# Shaping a minibinder against pyridoxal 5'-phosphate synthase

The target, pyridoxal 5'-phosphate synthase from Pancrustacea, or possibly one domain of it: MTDRCEWASLEGKERRLSKVDQGLAENPRAALSFYWEALKRCVRVEGRVEKLPEEESDSYFHSRPLESQIGSSVSAQSTPIPSRDTLTQRELQLAAEYGDGKKELPRPSHWGGYVVIPESVEFWQGQTTRIHDRIRFRRPRSGEQPDGVMLHRGESGWVYERLSP

The starting binder, 87 residues long: RRVLRADLRIGDLLVVVEVDFDEGDPASDPRRIVLALPESLRRELREAFSDFEEDITSPEEWRKAFRKFVGRVDKIHVFPVSKPRRR

The site lies largely on the target's strands, which offer the hydrophobic side chains of Phe34, Trp36, Val43 and Phe123 alongside polar Arg41 and Gln125. It also takes in the target's Trp111 and Tyr114. All structures and binding outcomes here come from computation rather than measurement.

Each variant applies changes to the template, the best binder so far.

## V19F, A48L and W62Q

Binder Trp62 rests against target Phe123, Gln125, Asp133 and Ile135, Ala48 meets target Trp36, and Val19 has no consistent partner. When modeled, these changes appear to impair binding severely. No reliable placement emerges. Losing the broad tryptophan ring is a plausible cause, though simultaneous changes prevent us from assigning blame.

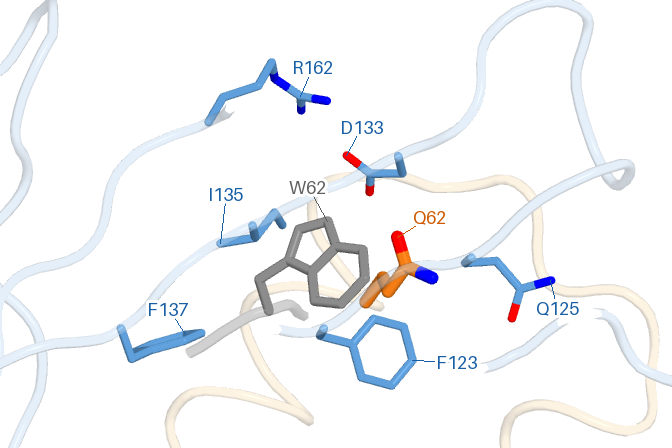
W62Q, with the old side chain gray, the new one orange, and target residues including Phe123, Gln125 and Ile135 blue. In every panel, a dashed line is a polar contact in that particular model; only those that persist from model to model count as bonds in the text.

## L37Q, L45I and R67Q

Binder Leu37 grazes target Phe34, Leu45 contacts target Phe34 and Trp36, and Arg67 forms a salt bridge with target Glu155. Of the two designs, the template is by far the better predicted binder. Ile45 keeps only target Phe34, Gln37 has no lasting contact, and neutral Gln67 cannot form the salt bridge. Lost packing and charge pairing probably both contribute.

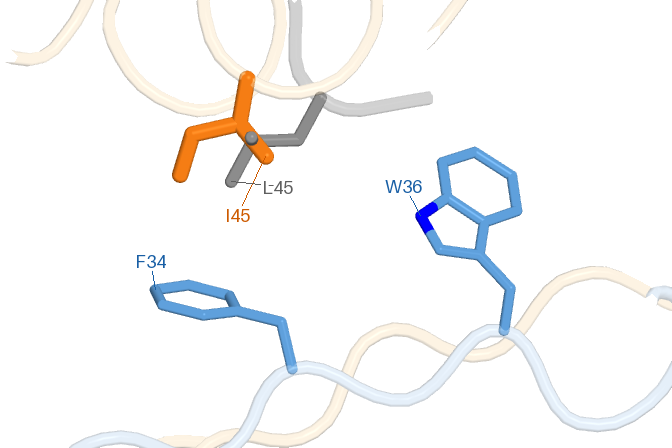
L45I beside target Phe34 and Trp36.

## F52Y and R87Q

In the binder's loops, Phe52 makes a backbone hydrogen bond to target Arg41, while Arg87 has no regular partner. Were the binder to take on these changes, binding would be expected to improve. This variant becomes the template.

Tyr52 keeps the bond, and Gln87 brushes target Arg84. The binder shifts, giving up contacts with target Arg16 and Val20, while its Leu13 reaches target Phe34 and Tyr35 and its Asp20 pairs backbones with target Arg29. Removing a positive charge near an arginine may help, but the local contacts do not explain the shift.

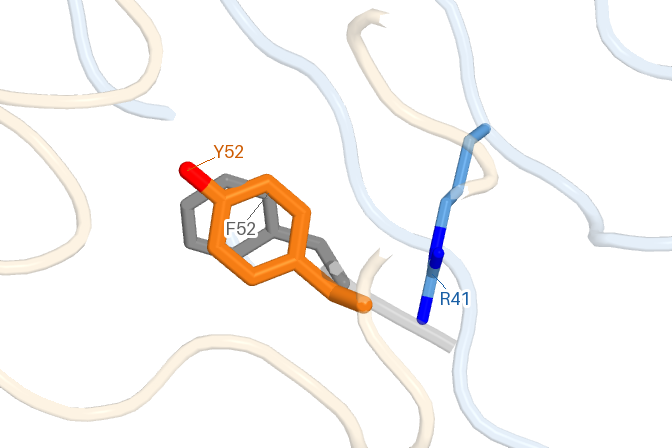
F52Y beside target Arg41, with the old binder overlaid on the new pose.

## R1T, A27R and R67Q

Binder loop residues Arg1 and Ala27 skim target Leu24 and Ser75 respectively, and Arg67 pairs with target Glu155. In the model, the changes weaken binding greatly, leaving no dependable pose. R67Q has now accompanied two losses, which suggests that the salt bridge matters without isolating its effect.

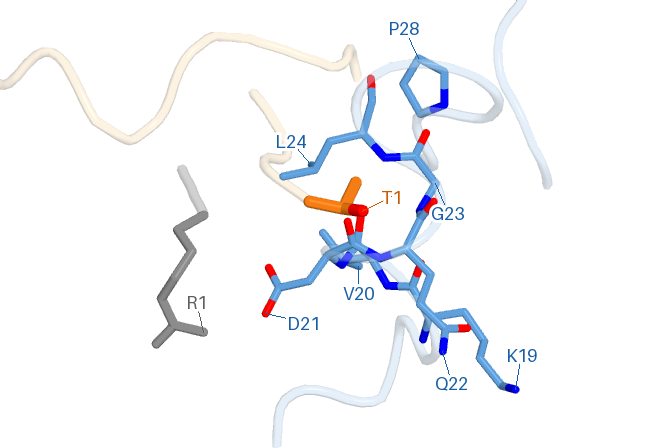
R1T overlaid on the earlier pose, near target Gln22, Gly23 and Leu24.

## R1Q, A27I and H77N

Besides those same two loop positions, this variant alters His77, which lies against target Leu52 from the binder's fourth strand. Between template and variant, the prediction strongly favors the template. The variant's position is uncertain, though asparagine might cover the leucine less well than a histidine ring does.

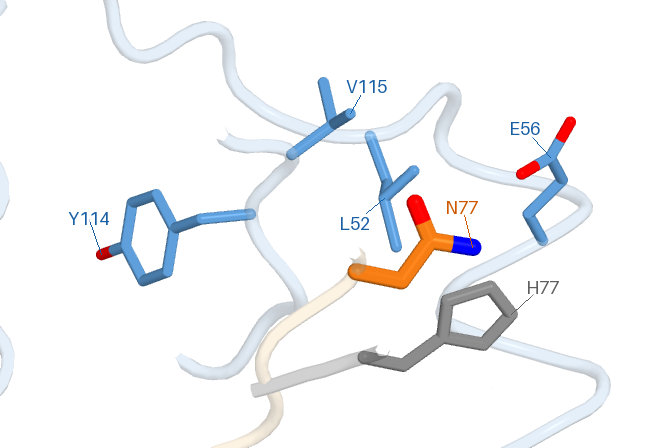
H77N among target Leu52, Glu56, Tyr114 and Val115.

## V19L and W62Y

Binder Val19 now lightly touches target Arg29 and Ala30, while Trp62, in the second helix, covers the patch around target Phe123. Adopting these changes would bring a large predicted loss of binding. No convincing complex forms. Tyrosine is aromatic but smaller and more polar, so it may be a poor substitute here.

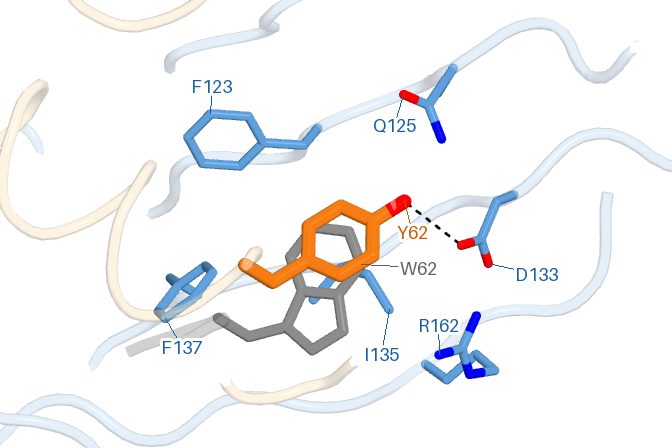
W62Y facing target Phe123, Gln125, Asp133 and Ile135.

## A27L, F66M and F69Y

In the binder's second helix, Phe66 contacts target Val121, Phe123, Phe137 and Trp158, and Phe69 meets target Phe34, Val43 and Phe123. Binder Ala27 grazes target Ser75. The modeled combination appears to damage binding badly, and its placement is unresolved. Methionine removes a ring and tyrosine adds a hydroxyl, either of which could suit this hydrophobic surface poorly.

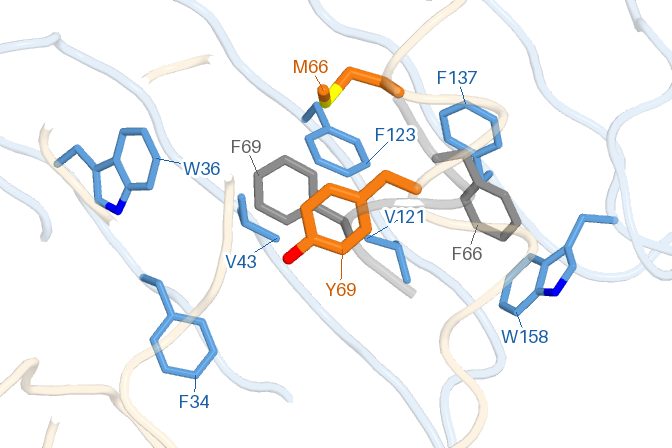
F66M and F69Y with target Phe34, Val43, Phe123 and Trp158.

## D25E, L45M and I56F

Binder Leu45 leans on target Phe34, Ile56 makes a backbone hydrogen bond to target Gln125, and Asp25 has no stable contact. Of the pair, the template is expected to bind far better. The variant cannot be placed with confidence. A bulky ring at position 56 might disturb the loop, but this is conjecture.

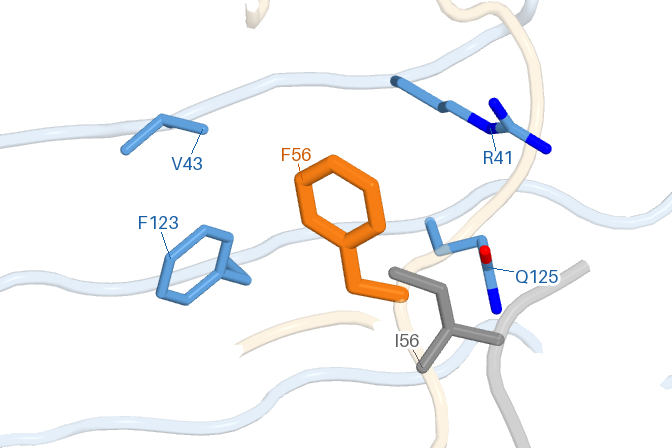
I56F overlaid on the earlier pose, near target Arg41, Val43, Phe123 and Gln125.

## F21L and D22P

Within one binder loop, Phe21 sits against target Tyr114 and Asp22 brushes target Leu24. With these changes, predicted binding would fall sharply. Leu21 still meets target Tyr114, and Pro22 grazes target Pro28. Elsewhere, backbone hydrogen bonds to target Trp36 and Arg41 vanish, as does binder Asp55's salt bridge, suggesting that a loop change can unsettle other parts of the interface.

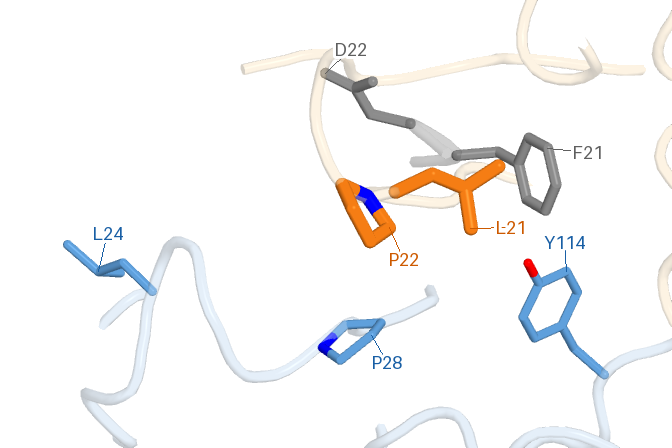
F21L and D22P beside target Leu24, Pro28 and Tyr114.

## L13N, R46M and V73F

Binder Leu13 covers target Phe34, Tyr35 and Trp36, Arg46 has a backbone hydrogen bond to that tryptophan, and Val73 meets target Val45 and Pro118. Modeling this set indicates much poorer binding. All three new side chains make only glancing contacts. The binder shifts and gains packing through its Leu4, Ala6 and Leu8, which apparently cannot replace the lost backbone pairing with target Ser33 and Tyr35.

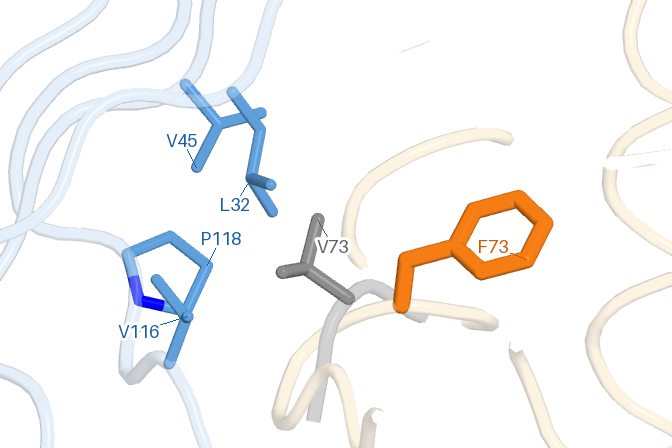
V73F among target Leu32, Val45, Val116 and Pro118.

## V15T, F21E and A65G

Binder Val15 contacts target Phe34, Phe21 contacts target Tyr114, and Ala65 just reaches target Phe123. The better computed binder is the template, by a wide margin. The variant finds no trustworthy pose. Polar groups may fit badly against these aromatic partners, and glycine may loosen the second helix.

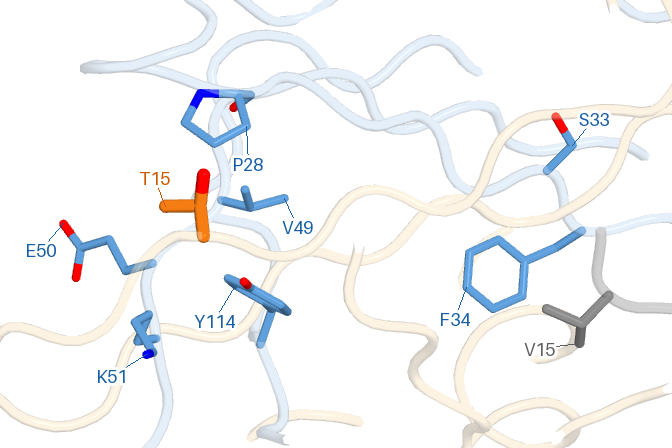
V15T overlaid on the earlier pose, with target Ser33, Phe34 and Tyr114.

## V19E, R32Q and W62Y

Binder Val19 skims target Arg29 and Ala30, Arg32 has no steady partner, and Trp62 occupies the patch around target Phe123. Were these changes made, the expected result would be a large loss. The binder docks differently. Tyr62 hydrogen-bonds to target Asp133 but loses target Gln125, Glu19 holds no contact, and Gln32 grazes target Arg16. A new hydrogen bond need not mean a better interface.

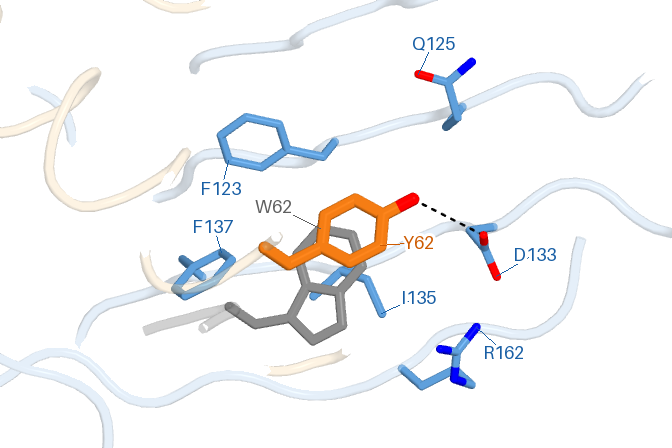
W62Y with target Phe123, Gln125, Asp133 and Ile135.

## L13V and V34D

On the binder's strands, Leu13 spans target Phe34, Tyr35 and Trp36, and Val34 brushes target Tyr60. As modeled, the pair appears to undermine binding heavily, with no credible docking. Valine's shorter reach could be responsible, as could aspartate's charge and poor strand-forming tendency.

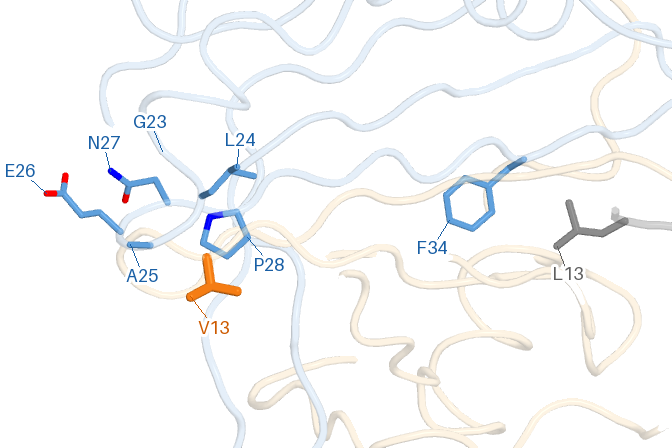
L13V overlaid on the earlier pose, with target Leu24, Pro28 and Phe34.

## D22F, A27T and D55Y

Binder Asp55 forms a salt bridge with target Arg41 and contacts target Gln125 and Gln127. Binder Asp22 and Ala27 graze target Leu24 and Ser75. Of the two designs, the template is predicted to bind much better. In a shifted pose, Phe22 and Thr27 lack regular partners. Tyr55 keeps both glutamines and hydrogen-bonds to target Asp133, but the missing salt bridge may outweigh that gain.

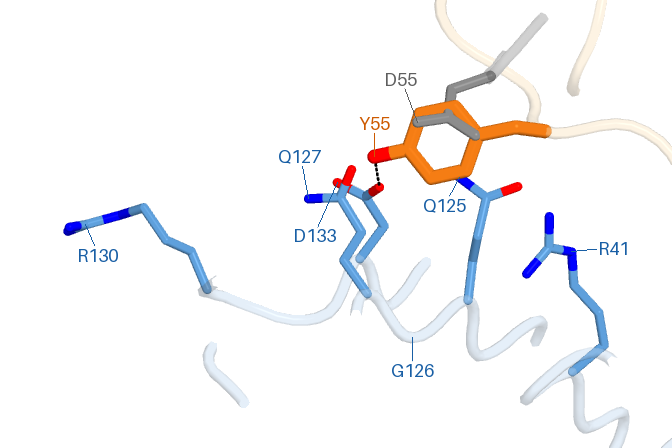
D55Y among target Arg41, Gln125, Gln127 and Asp133.

## A27Y, T57E and V81E

In the binder's loops, Ala27 skims target Ser75, Thr57 skims target Arg130, and Val81 rests on target Trp111. Taking on these changes would improve predicted binding, and the variant becomes the template.

Tyr27 lies against target Lys51, His110, Trp111, Gly112 and Tyr114. Neither glutamate holds a contact, and binder Pro80 moves from target Tyr114 to Trp111. The broad tyrosine ring offers the likeliest explanation, although its contribution is not isolated. Earlier replacements at position 27 were all nonaromatic, and all came with other changes.

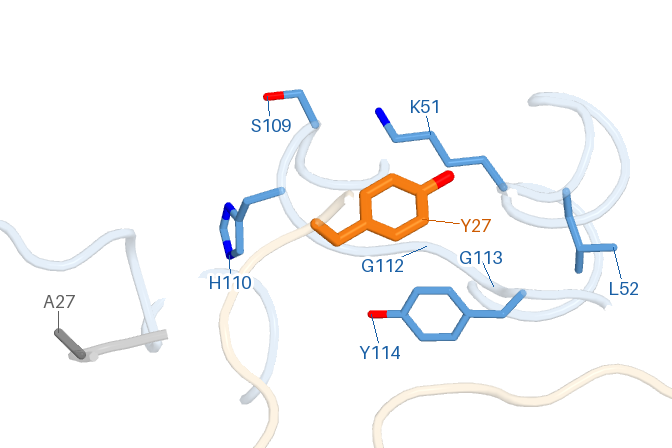
A27Y near target Lys51, His110 and Tyr114, with the old binder overlaid on the new pose.

## A48L, F49L and P84R

Phe49, in the binder's first helix, nestles among target Trp36, Arg41, Val43 and Phe123. Binder Ala48 and Pro84 have no persistent contacts. The modeled changes appear to cut binding drastically, and no pose is well supported. Leucine may underfill the space that the ring occupied.

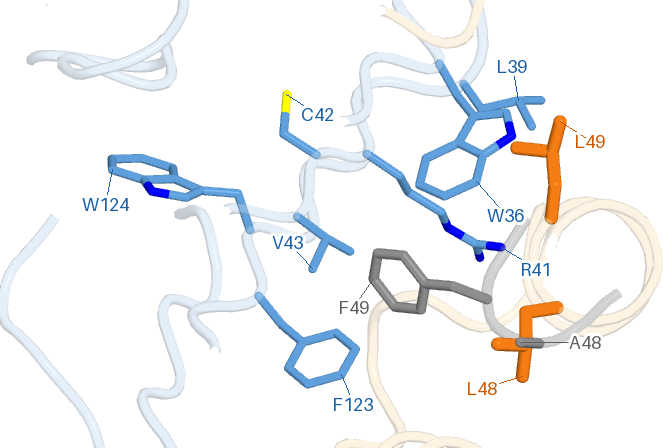
F49L and A48L overlaid on the earlier pose, near target Trp36, Arg41, Val43 and Phe123.

## L14Q, R46K and R63L

Binder Leu14 pairs backbones with target Tyr35, Arg46 now only brushes target Trp36, and Arg63 both leans on and hydrogen-bonds to target Tyr160. The template is the far stronger predicted binder of the two. The variant has no reliable orientation. Leucine's inability to make a side-chain hydrogen bond is one possible reason.

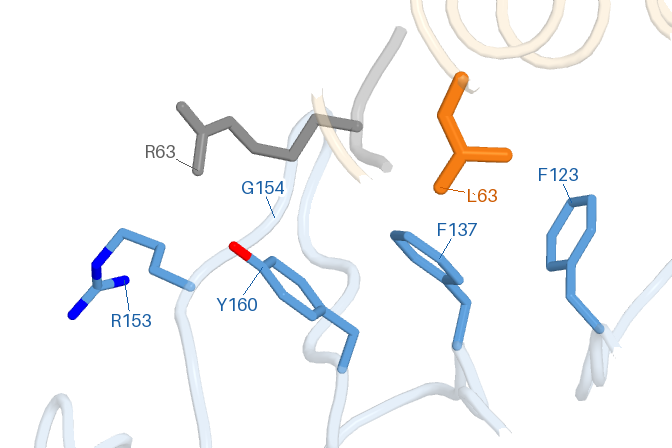
R63L overlaid on the earlier pose, near target Phe137, Arg153 and Tyr160.

## F49L, K75R and H77D

Binder Phe49 contacts the cluster around target Trp36, His77 meets target Leu52, and Lys75 lacks a steady partner. Were the binder changed this way, computed binding would drop steeply. Its placement is again uncertain. F49L recurs as a suspect, but a charged aspartate beside the target's leucine could also be costly.

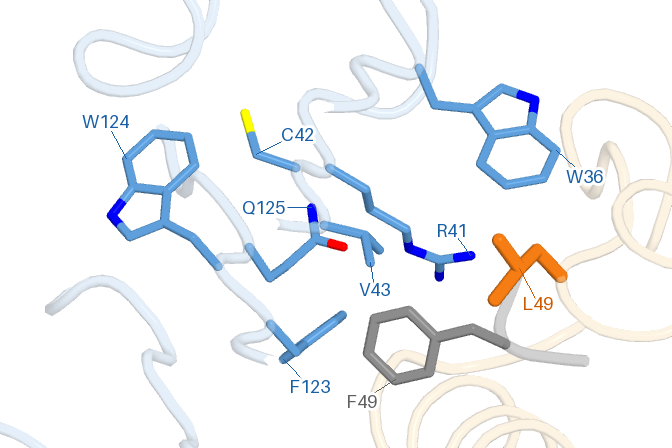
F49L among target Trp36, Arg41, Val43 and Phe123.

## The resulting design and what the target asks for

The best design carries F52Y, R87Q, A27Y, T57E and V81E. It is predicted to bind far better than the starting binder, through a confidently modeled interface.

Its sequence: RRVLRADLRIGDLLVVVEVDFDEGDPYSDPRRIVLALPESLRRELREAFSDYEEDIESPEEWRKAFRKFVGRVDKIHVFPESKPRRQ

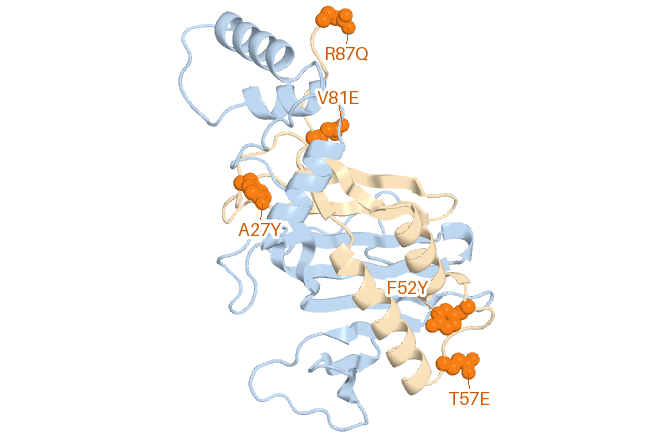
The final complex, with the target pale blue, the binder pale orange, and side chains that differ from the start as orange spheres.

The predictions favor a binder strand whose positions 14, 16, 18 and 20 pair backbones with target Tyr35, Ser33, Ala31 and Arg29, with hydrophobic side chains at 13, 15 and 17. They favor large aromatics around target Phe123, supplied by binder Phe49, Trp62, Phe66 and Phe69. Further rings at binder positions 21, 27 and 79 cover the region of target Trp111 and Tyr114.

The preferred polar contacts are an acidic residue at binder position 55 for target Arg41, and arginines at 63 and 67 for target Tyr160 and Glu155. Because the changes come in groups, each single-position preference is an inference. Taken together, the predictions argue against shrinking the central aromatics, making hydrophobic contacts polar, removing salt bridges or disturbing the paired strand.